Target, an acyl carrier protein from Luteimonas: MENSAILRRLTEMLQERVGSTDIPITAQTRLQELGIDSIIQVDIMLDLESELDFTFKSMSLPKDPTVEQIVALIQDAMAGGQTA
Starting binder, a 117-residue nanobody: QVQLQESGGGLVQAGGSLRLSCAASGSISGLNGLGWYRQAPGKQRELVAVILGGEILYADSVKGRFTISRDNAKNTVYLQMDSLRPEDTAVYYCNALSSGPKPKRYWGQGTQVTVSS

The predicted pose of the binder on its target:
Amino acid sequence: MENSAILRRLTEMLQERVGSTDIPITAQTRLQELGIDSIIQVDIMLDLESELDFTFKSMSLPKDPTVEQIVALIQDAMAGGQTA
Amino acid sequence: QVQLQESGGGLVQAGGSLRLSCAASGSISGLNGLGWYRQAPGKQRELVAVILGGEILYADSVKGRFTISRDNAKNTVYLQMDSLRPEDTAVYYCNALSSGPKPKRYWGQGTQVTVSS
Repeated sequence: MENSAILRRLTEMLQERVGSTDIPITAQTRLQELGIDSIIQVDIMLDLESELDFTFKSMSLPKDPTVEQIVALIQDAMAGGQTA
Repeated sequence: QVQLQESGGGLVQAGGSLRLSCAASGSISGLNGLGWYRQAPGKQRELVAVILGGEILYADSVKGRFTISRDNAKNTVYLQMDSLRPEDTAVYYCNALSSGPKPKRYWGQGTQVTVSS
């Protein structure tokens, strides 16, 4: 799956959780800016794993990740024949 | 394939306790992301507790009141709910995610928890 498709889907999932905001969700948006706590973050990660048929290498994300950082982690996990 | 079945829901007064059980039809030792969700009427489903890679996480709204645990020998996940509040009223769903390159998400049918004042 291409980076743009991953970005689009992640953005949709974030939008579902937060509803309307004054700030558009972009690659540089930080999850804390959206009011997303750690449990909501984990929920989104689990949904992504199921929907996109991959497993994150670690469920421990960087502190206060940006959208693009999460996309990069997804790409790394999907590209790797690497086992965790 | 794993099937999940919740039990233990019911009507309880505020301040009371309930223990939910989620029995699995297969081994849960190979599953990633064992957790409990809830969905109140008119609200989105929310994750309230999860066991993930040996770590346990709780939603801020339930920290200190809810305790998630697992018993691999019985293939069962539990949610102990103490100090219940009316806002905890919801259908509670057990959820699991399989490990591997094509993870599958398994859902229970749900069990109703109603907390009256």

Residues are numbered straight along each chain as shown, not by an antibody scheme. Everything below about structure or binding was computed from structure-based models; none of it was measured at the bench.

The site lay mostly on the target's helices, and it was strongly acidic: Asp43, Asp47 and Glu49 sat there, with Asp37 and Asp53 in nearby loops. Between the acids ran a greasy strip of Ile39, Val42 and Leu46, with Met59 at one edge. In the starting model, the binder's Leu47, Leu52, Leu57 and Ala59 covered greasy parts of the site, its Arg105 paired with Asp43 and Asp47, and its Leu97 and Pro103 leaned on the stretch around Glu49. Each mutant was compared with the reference, meaning the best design up to that point.

**Mutant 1: positions 52, 101 and 105**

With valine in place of Leu52, tyrosine in place of Pro101 and tyrosine in place of Arg105, the binder was predicted to underperform the reference, which stayed as it was. In the reference, Leu52 covered the target's Met59, Pro101 only grazed Asp53 and Phe54, and Arg105 formed salt bridges with Asp43 and Asp47 while resting against Ser50. The mutant could not be placed reliably, so its new contacts can't be read. Losing the positive charge at 105 is a likely contributor, but three edits moved together.

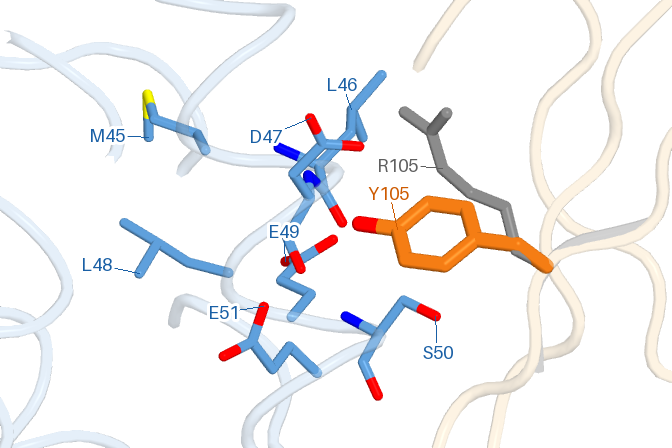
Tyrosine (orange) in place of the binder's Arg105 (gray), laid onto the earlier design's pose, near the target's Leu46, Asp47, Glu49 and Ser50 (blue). The close-ups each come from a single predicted structure, whose polar contacts are dashed; the text counts only contacts that most of the models share.

**Mutant 2: positions 50, 101 and 105**

Threonine in place of Val50, valine in place of Pro101 and lysine in place of Arg105, scored together against the target: a predicted loss in affinity. The reference was kept. Val50 had only brushed the target's Val42, and Pro101 was again a marginal contact, so Arg105 was the busiest of the three residues replaced. Lysine keeps the positive charge, so charge alone evidently didn't rescue this combination. With no dependable placement for the mutant, the contacts don't say why.

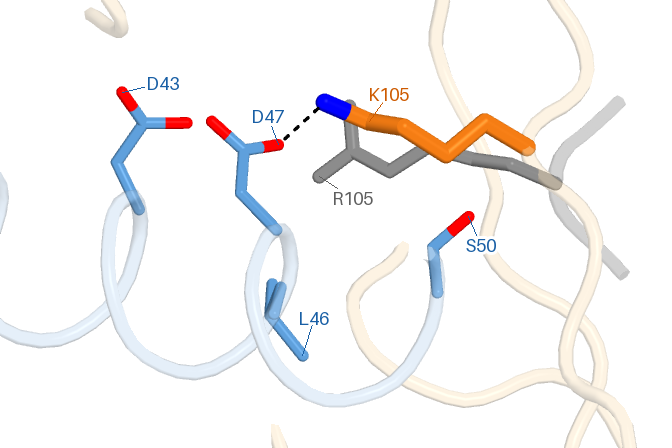
Lysine in place of the binder's Arg105, near the target's Asp43, Leu46, Asp47 and Ser50.

**Mutant 3: positions 32, 101 and 105**

Were the binder to take on aspartate in place of Asn32, alanine in place of Pro101 and leucine in place of Arg105, the predicted result would be a loss of binding. The reference didn't change. Asn32 had merely touched the target's Thr55, while Arg105 held its two aspartates. Leucine can't form a salt bridge, which probably hurt, though the model gave no trustworthy pose and the three edits can't be separated.

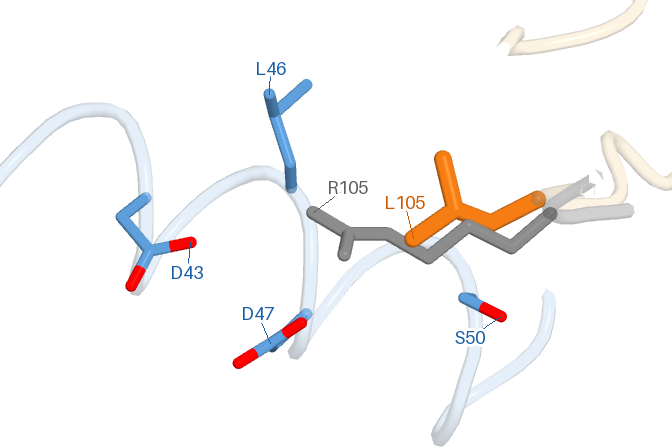
Leucine in place of the binder's Arg105, laid onto the earlier design's pose, near the target's Asp43, Leu46, Asp47 and Ser50.

**Mutant 4: positions 32, 101 and 105**

Tryptophan in place of Asn32, leucine in place of Pro101 and serine in place of Arg105 were evaluated together for their effect on binding, and the predicted call was unfavorable. The same reference went forward. Two light contacts and one heavily used arginine were replaced at once, and again the new arrangement was too uncertain to read. Serine is short and uncharged, so it likely couldn't stand in for Arg105 beside the target's Asp43 and Asp47.

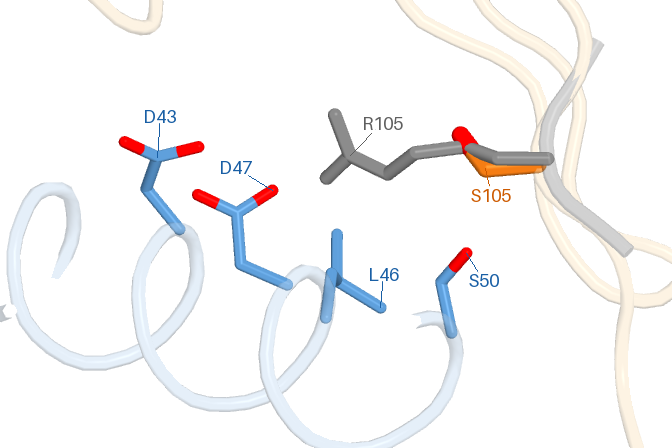
Serine in place of the binder's Arg105, laid onto the earlier design's pose, near the target's Asp43, Leu46, Asp47 and Ser50.

**Mutant 5: positions 50, 58 and 97**

Leucine in place of Val50, tryptophan in place of Tyr58 and aspartate in place of Leu97 together had about no predicted effect on binding, and the reference was retained. Leu50 grazed the target's Val42 and Leu46, where Val50 had touched only Val42. Trp58 brushed Ile39 just as Tyr58 had. Asp97 still rested on Leu46 but gave up Glu49 and Ser50. Elsewhere, the binder's Leu57 picked up Ile39 and its Arg105 packed against Asp47, while Leu47 let go of Asp43. Those small gains and losses may simply have cancelled out.

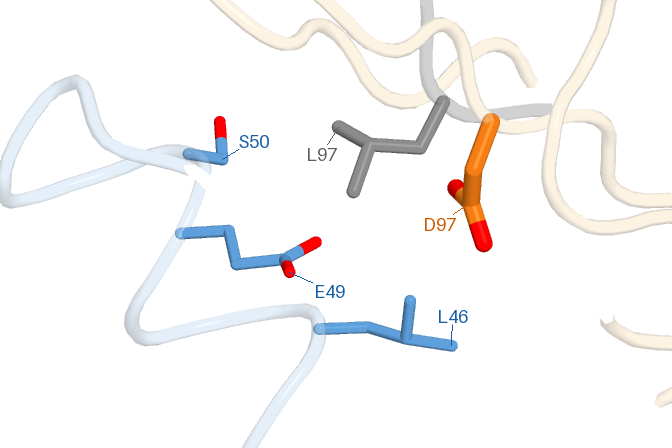
Aspartate in place of the binder's Leu97, near the target's Leu46, Glu49 and Ser50.

**Mutant 6: position 105**

With tyrosine in place of Arg105 as the only edit, the binder was predicted to underperform the reference, which therefore stood. This isolates a change first seen in the first mutant. Arg105 had salt bridges to the target's Asp43 and Asp47 and packed on Ser50; the tyrosine version had no reliable pose. The likely reason is charge: tyrosine offers nothing positive to two aspartates.

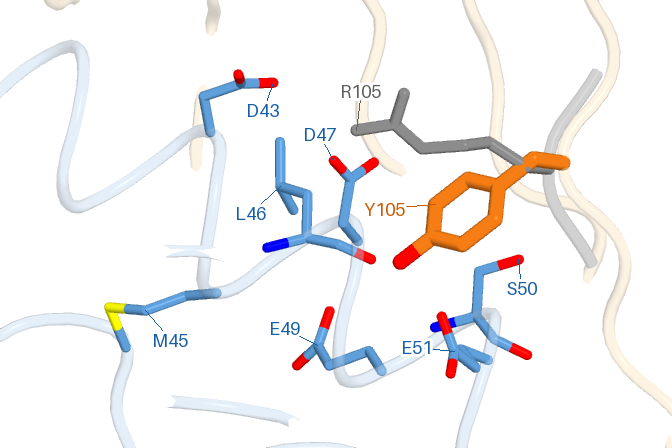
Tyrosine in place of the binder's Arg105, laid onto the earlier design's pose, near the target's Asp43, Leu46, Asp47 and Ser50.

**Mutant 7: positions 97 and 99**

Valine in place of Leu97 plus arginine in place of Ser99, scored against the target: a predicted gain in affinity. This mutant became the new reference. Val97 kept the contact with the target's Leu46 but dropped Glu49 and Ser50. Ser99 had made no steady contact, and Arg99 now skimmed Thr55. A positive charge near such an acidic surface plausibly helped, but the two edits weren't tested apart.

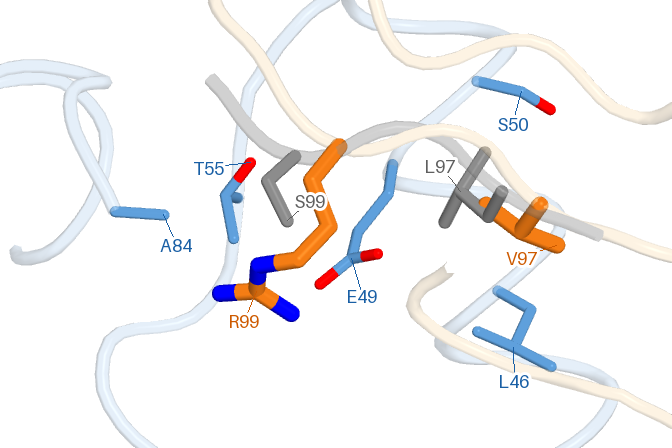
Valine in place of the binder's Leu97 and arginine in place of its Ser99, near the target's Leu46, Glu49, Ser50 and Thr55.

**Mutant 8: positions 52 and 103**

Were the binder to take on isoleucine in place of Leu52 and alanine in place of Pro103, the predicted result would be a loss of binding. The seventh mutant remained the reference. Ile52 held on to the target's Val42 and Met59 and added Leu46. Pro103 had packed on Glu49 and Asp53, whereas Ala103 just grazed Asp53. The binder's Val50 gained Ile39 as its Ala59 lost it. The smaller side chain at 103 looks like the weaker half of the pair, though that is an inference.

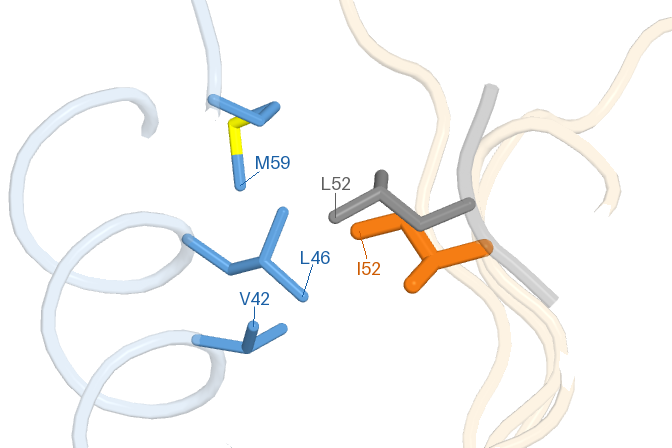
Isoleucine in place of the binder's Leu52, near the target's Val42, Leu46 and Met59.

**Mutant 9: positions 59, 99 and 103**

Glutamine in place of Ala59, methionine in place of Arg99 and lysine in place of Pro103 were evaluated together, and the predicted call was unfavorable. The reference stayed put. Gln59 only brushed the target's Ile39, where Ala59 had packed on it. Met99 lost the light touch on Thr55. Lys103 kept Glu49 but traded Asp53 for Thr55, and the binder's Arg105 gained Ser50. Polar glutamine is probably a poorer neighbor for greasy Ile39, but the blame can't be assigned to one edit.

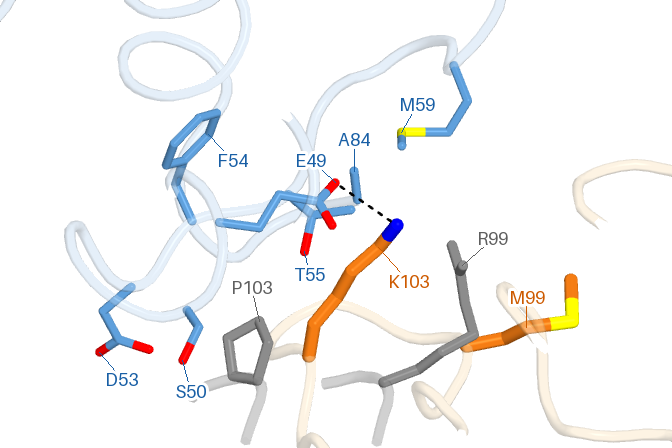
Lysine in place of the binder's Pro103 and methionine in place of its Arg99, near the target's Glu49, Asp53, Thr55 and Met59.

**Mutant 10: positions 57 and 105**

Aspartate in place of Leu57 and tryptophan in place of Arg105 weakened binding by a large margin in the predictions, so the reference was unchanged. Leu57 had packed on the target's Ile39, and Arg105 had paired with Asp43 and Asp47 while covering Leu46. No dependable pose came back for the mutant. One edit added a negative charge and the other removed a positive one, a poor match for an acidic site and a likely cause of the drop.

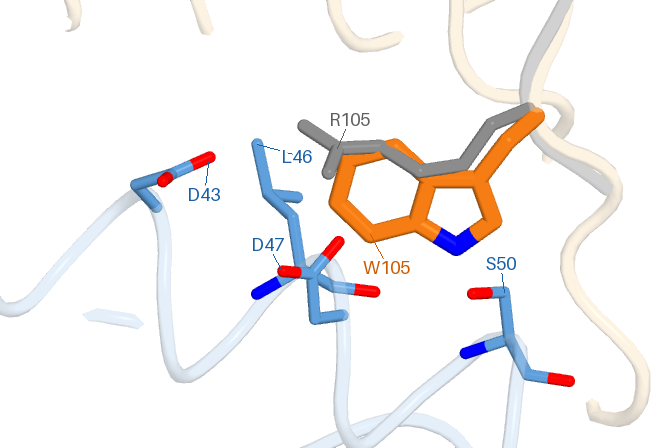
Tryptophan in place of the binder's Arg105, laid onto the earlier design's pose, near the target's Asp43, Leu46, Asp47 and Ser50.

**Mutant 11: positions 32, 97 and 102**

With aspartate in place of Asn32, tyrosine in place of Val97 and arginine in place of Lys102, the binder was predicted to outperform the reference, and it took over that role. Residue 32 had no steady contact before or after. Tyr97 kept the target's Leu46 and added both packing and a hydrogen bond to Glu49. Arg102 packed on Asp53, which Lys102 had only grazed. The binder's Arg105 also gained a hydrogen bond to the backbone of Asp43, while Ala59 loosened from Ile39. Tyrosine's mix of ring and polar group plausibly suited a spot with both a greasy and an acidic neighbor, though credit belongs to the set.

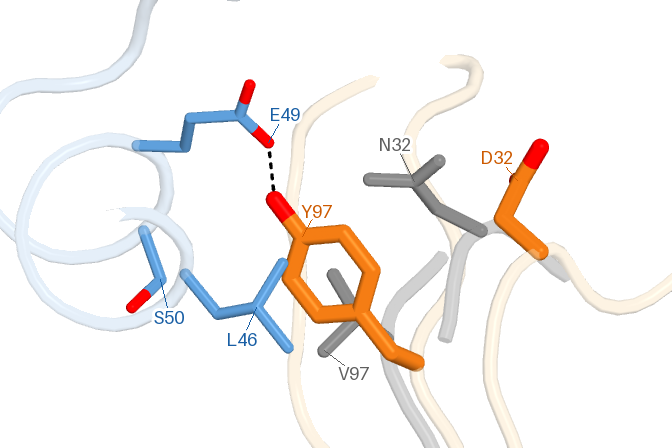
Tyrosine in place of the binder's Val97 and aspartate in place of its Asn32, near the target's Leu46, Glu49 and Ser50.

**Mutant 12: positions 50, 52 and 99**

Tyrosine in place of Val50, glycine in place of Leu52 and glutamine in place of Arg99, scored against the target: a predicted loss in affinity. The eleventh mutant stayed the reference. Tyr50 moved from the target's Ile39 to Val42, and Gly52 lost Leu46 altogether. Arg99, which by now had a salt bridge with Glu49 and packed on Thr55 and Met59, gave way to a glutamine hydrogen-bonded to Ser58. The whole binder shifted, reshuffling contacts at its Tyr37, Leu47, Leu57 and Tyr97. Glycine has no side chain to cover a greasy residue, which may be part of it.

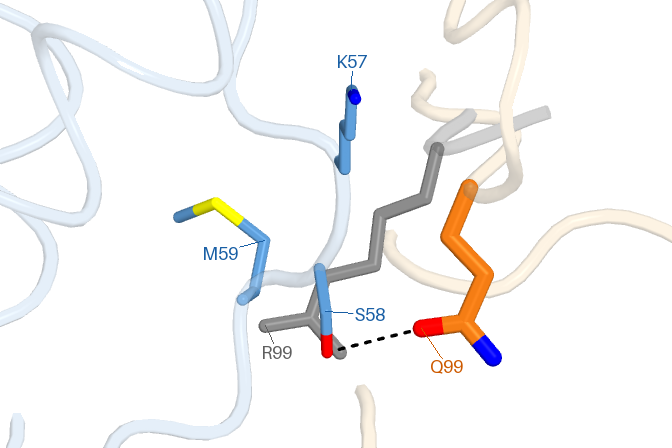
Glutamine in place of the binder's Arg99, with the old binder laid onto the new pose, near the target's Lys57, Ser58 and Met59.

**Mutant 13: positions 52 and 99**

Were the binder to take on phenylalanine in place of Leu52 and methionine in place of Arg99, the predicted result would be a large loss of binding. The reference was kept. Leu52 had packed on the target's Leu46, and Arg99 had bridged to Glu49 while covering Thr55 and Met59. The mutant had no trustworthy pose. Methionine can't replace a salt bridge, so that loss probably mattered, but phenylalanine's share is unknown.

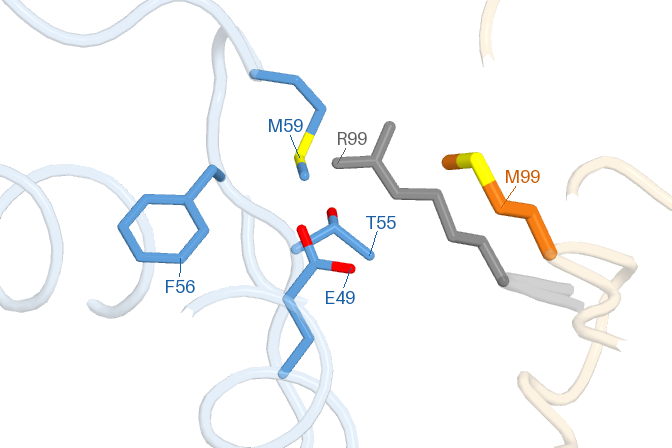
Methionine in place of the binder's Arg99, laid onto the earlier design's pose, near the target's Glu49, Thr55, Phe56 and Met59.

**Mutant 14: positions 57 and 97**

Isoleucine in place of Leu57 and tryptophan in place of Tyr97 were evaluated together, and the predicted call was unfavorable. Nothing was carried forward. Ile57 kept the target's Ile39 but swapped Val42 for Ser38. Trp97 still packed on Leu46 yet lost Glu49 entirely, hydrogen bond included. The binder's Arg99 gained a hydrogen bond to the backbone of Phe56, while its Arg105 lost both its salt bridge and its backbone hydrogen bond to Asp43. The lost polar contacts with acidic residues likely outweighed the one gained.

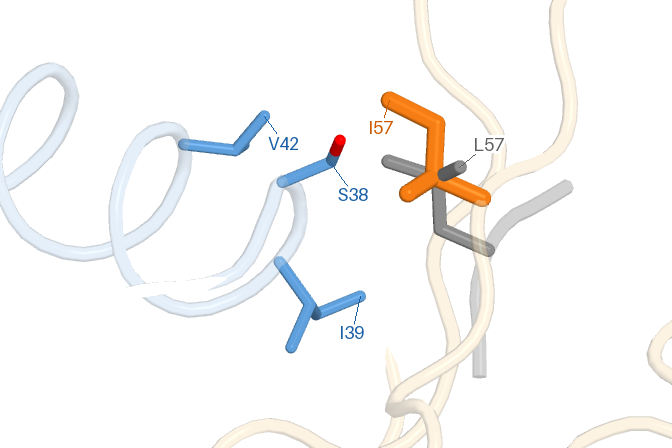
Isoleucine in place of the binder's Leu57, near the target's Ser38, Ile39 and Val42.

**Mutant 15: positions 50 and 59**

Leucine in place of Val50 and asparagine in place of Ala59 had about no predicted effect on binding, and the reference held. Leu50 left the target's Ile39 for light touches on Val42 and Leu46. Asn59 grazed Ile39 exactly as Ala59 had. Leucine and valine are both greasy, so the strip may tolerate either one.

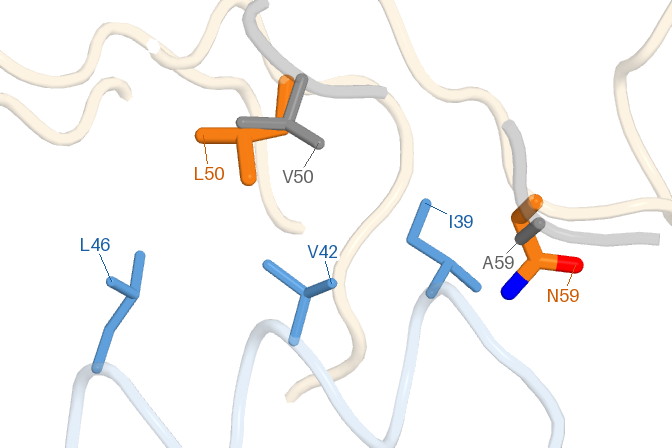
Leucine in place of the binder's Val50 and asparagine in place of its Ala59, near the target's Ile39, Val42 and Leu46.

**Mutant 16: position 105**

With histidine in place of Arg105 as the only edit, the binder was predicted to outperform the reference, and it became the new one. Arg105 had paired with the target's Asp43 and Asp47, bonded to the backbone of Asp43 and packed on Leu46. His105 kept Leu46 and a hydrogen bond to Asp47 but gave up Asp43. Meanwhile, the binder's Asp60 gained packing and a backbone hydrogen bond to Asp37, and its Tyr97 traded packing on Glu49 for a hydrogen bond to the backbone of Leu46. The contacts don't settle why this came out ahead; the knock-on gains are only a possible reason.

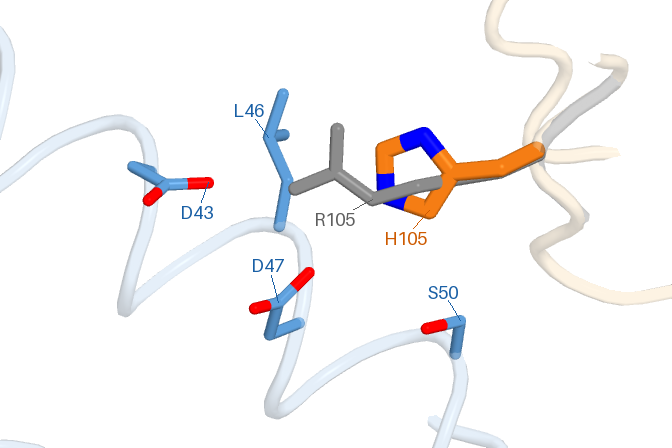
Histidine in place of the binder's Arg105, near the target's Asp43, Leu46, Asp47 and Ser50.

**Mutant 17: positions 33 and 52**

Alanine in place of Gly33 and isoleucine in place of Leu52, scored against the target: about no predicted change in affinity. The sixteenth mutant remained the reference. Ala33 added a faint touch on the target's Leu46, where Gly33 had none. Ile52 kept Leu46 but lost Met59. Isoleucine and leucine are similar in size and greasiness, which fits the flat result.

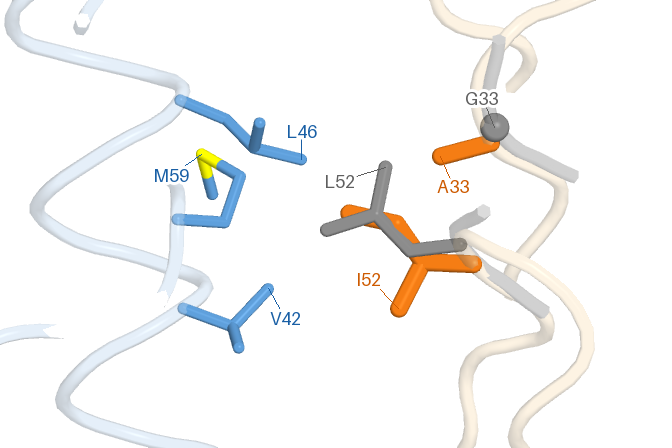
Isoleucine in place of the binder's Leu52 and alanine in place of its Gly33, near the target's Val42, Leu46 and Met59.

**Mutant 18: positions 97, 99 and 102**

Were the binder to take on tryptophan in place of Tyr97, lysine in place of Arg99 and serine in place of Arg102, the predicted result would be a large loss of binding. The reference was not replaced. Trp97 packed on the target's Leu46 and Glu49 but lost the hydrogen bonds to both. Lys99 kept only Thr55, losing Met59 and the salt bridge with Glu49. Ser102 hydrogen-bonded to Asp53 in place of Arg102's packing and salt bridge. Losing two salt bridges at once is the likeliest reason, with no way to rank the three edits.

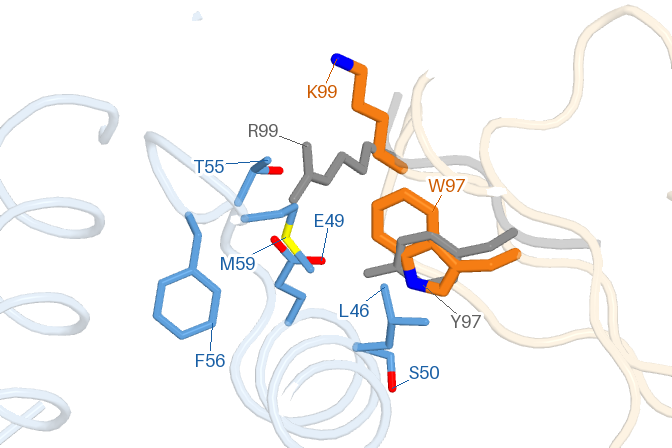
Tryptophan in place of the binder's Tyr97 and lysine in place of its Arg99, near the target's Leu46, Glu49, Thr55 and Met59.

**What this target wants from a binder**

The sixteenth mutant finished as the best design, predicted to be far better than the start, with moderate confidence in its modelled interface. It carried Asp32, Tyr97, Arg99, Arg102 and His105.

Final binder: QVQLQESGGGLVQAGGSLRLSCAASGSISGLDGLGWYRQAPGKQRELVAVILGGEILYADSVKGRFTISRDNAKNTVYLQMDSLRPEDTAVYYCNAYSRGPRPKHYWGQGTQVTVSS

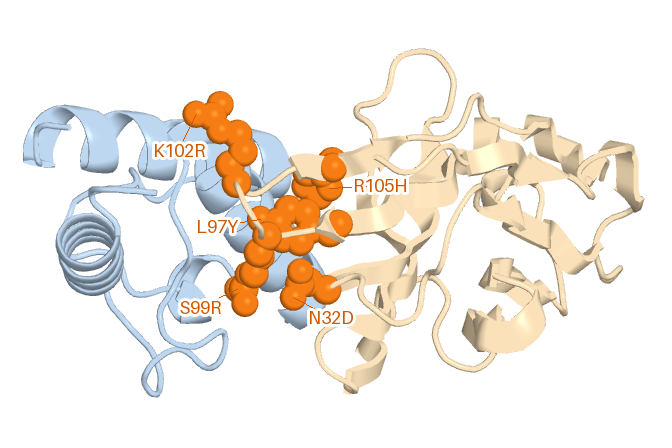
The whole final complex, target in pale blue and binder in pale orange, with the side chains that differ from the start as orange spheres.

The predictions favored greasy, medium-sized side chains at 47, 50, 52 and 57, set against the target's Ile39, Val42, Leu46 and Met59. Leucine at 50 and isoleucine at 52 each appeared in a neutral mutant, so those spots have some give. Glycine or phenylalanine at 52 and aspartate at 57 appeared only in losing combinations.

Around the acids, they favored arginine at 99 for Glu49 and at 102 for Asp53. Methionine, glutamine and lysine at 99 all sat in losing sets, as did serine at 102. At 97, tyrosine, which can both pack and hydrogen-bond, came in with a gain, while tryptophan was in two losing mutants. Proline at 103 looks worth keeping, since alanine and lysine there both came with losses.

Position 105 has the cleanest evidence: on their own, tyrosine lost to arginine, and histidine later beat it in a different background. Lysine, leucine, serine and tryptophan there lost only in company. Position 101 was never tested without a change at 105, so it teaches little, and Asp32 touched nothing steadily. In short, the predictions favor keeping the greasy core, meeting the acids with arginine or a hydrogen-bonding ring, and not adding negative charge beside the strip.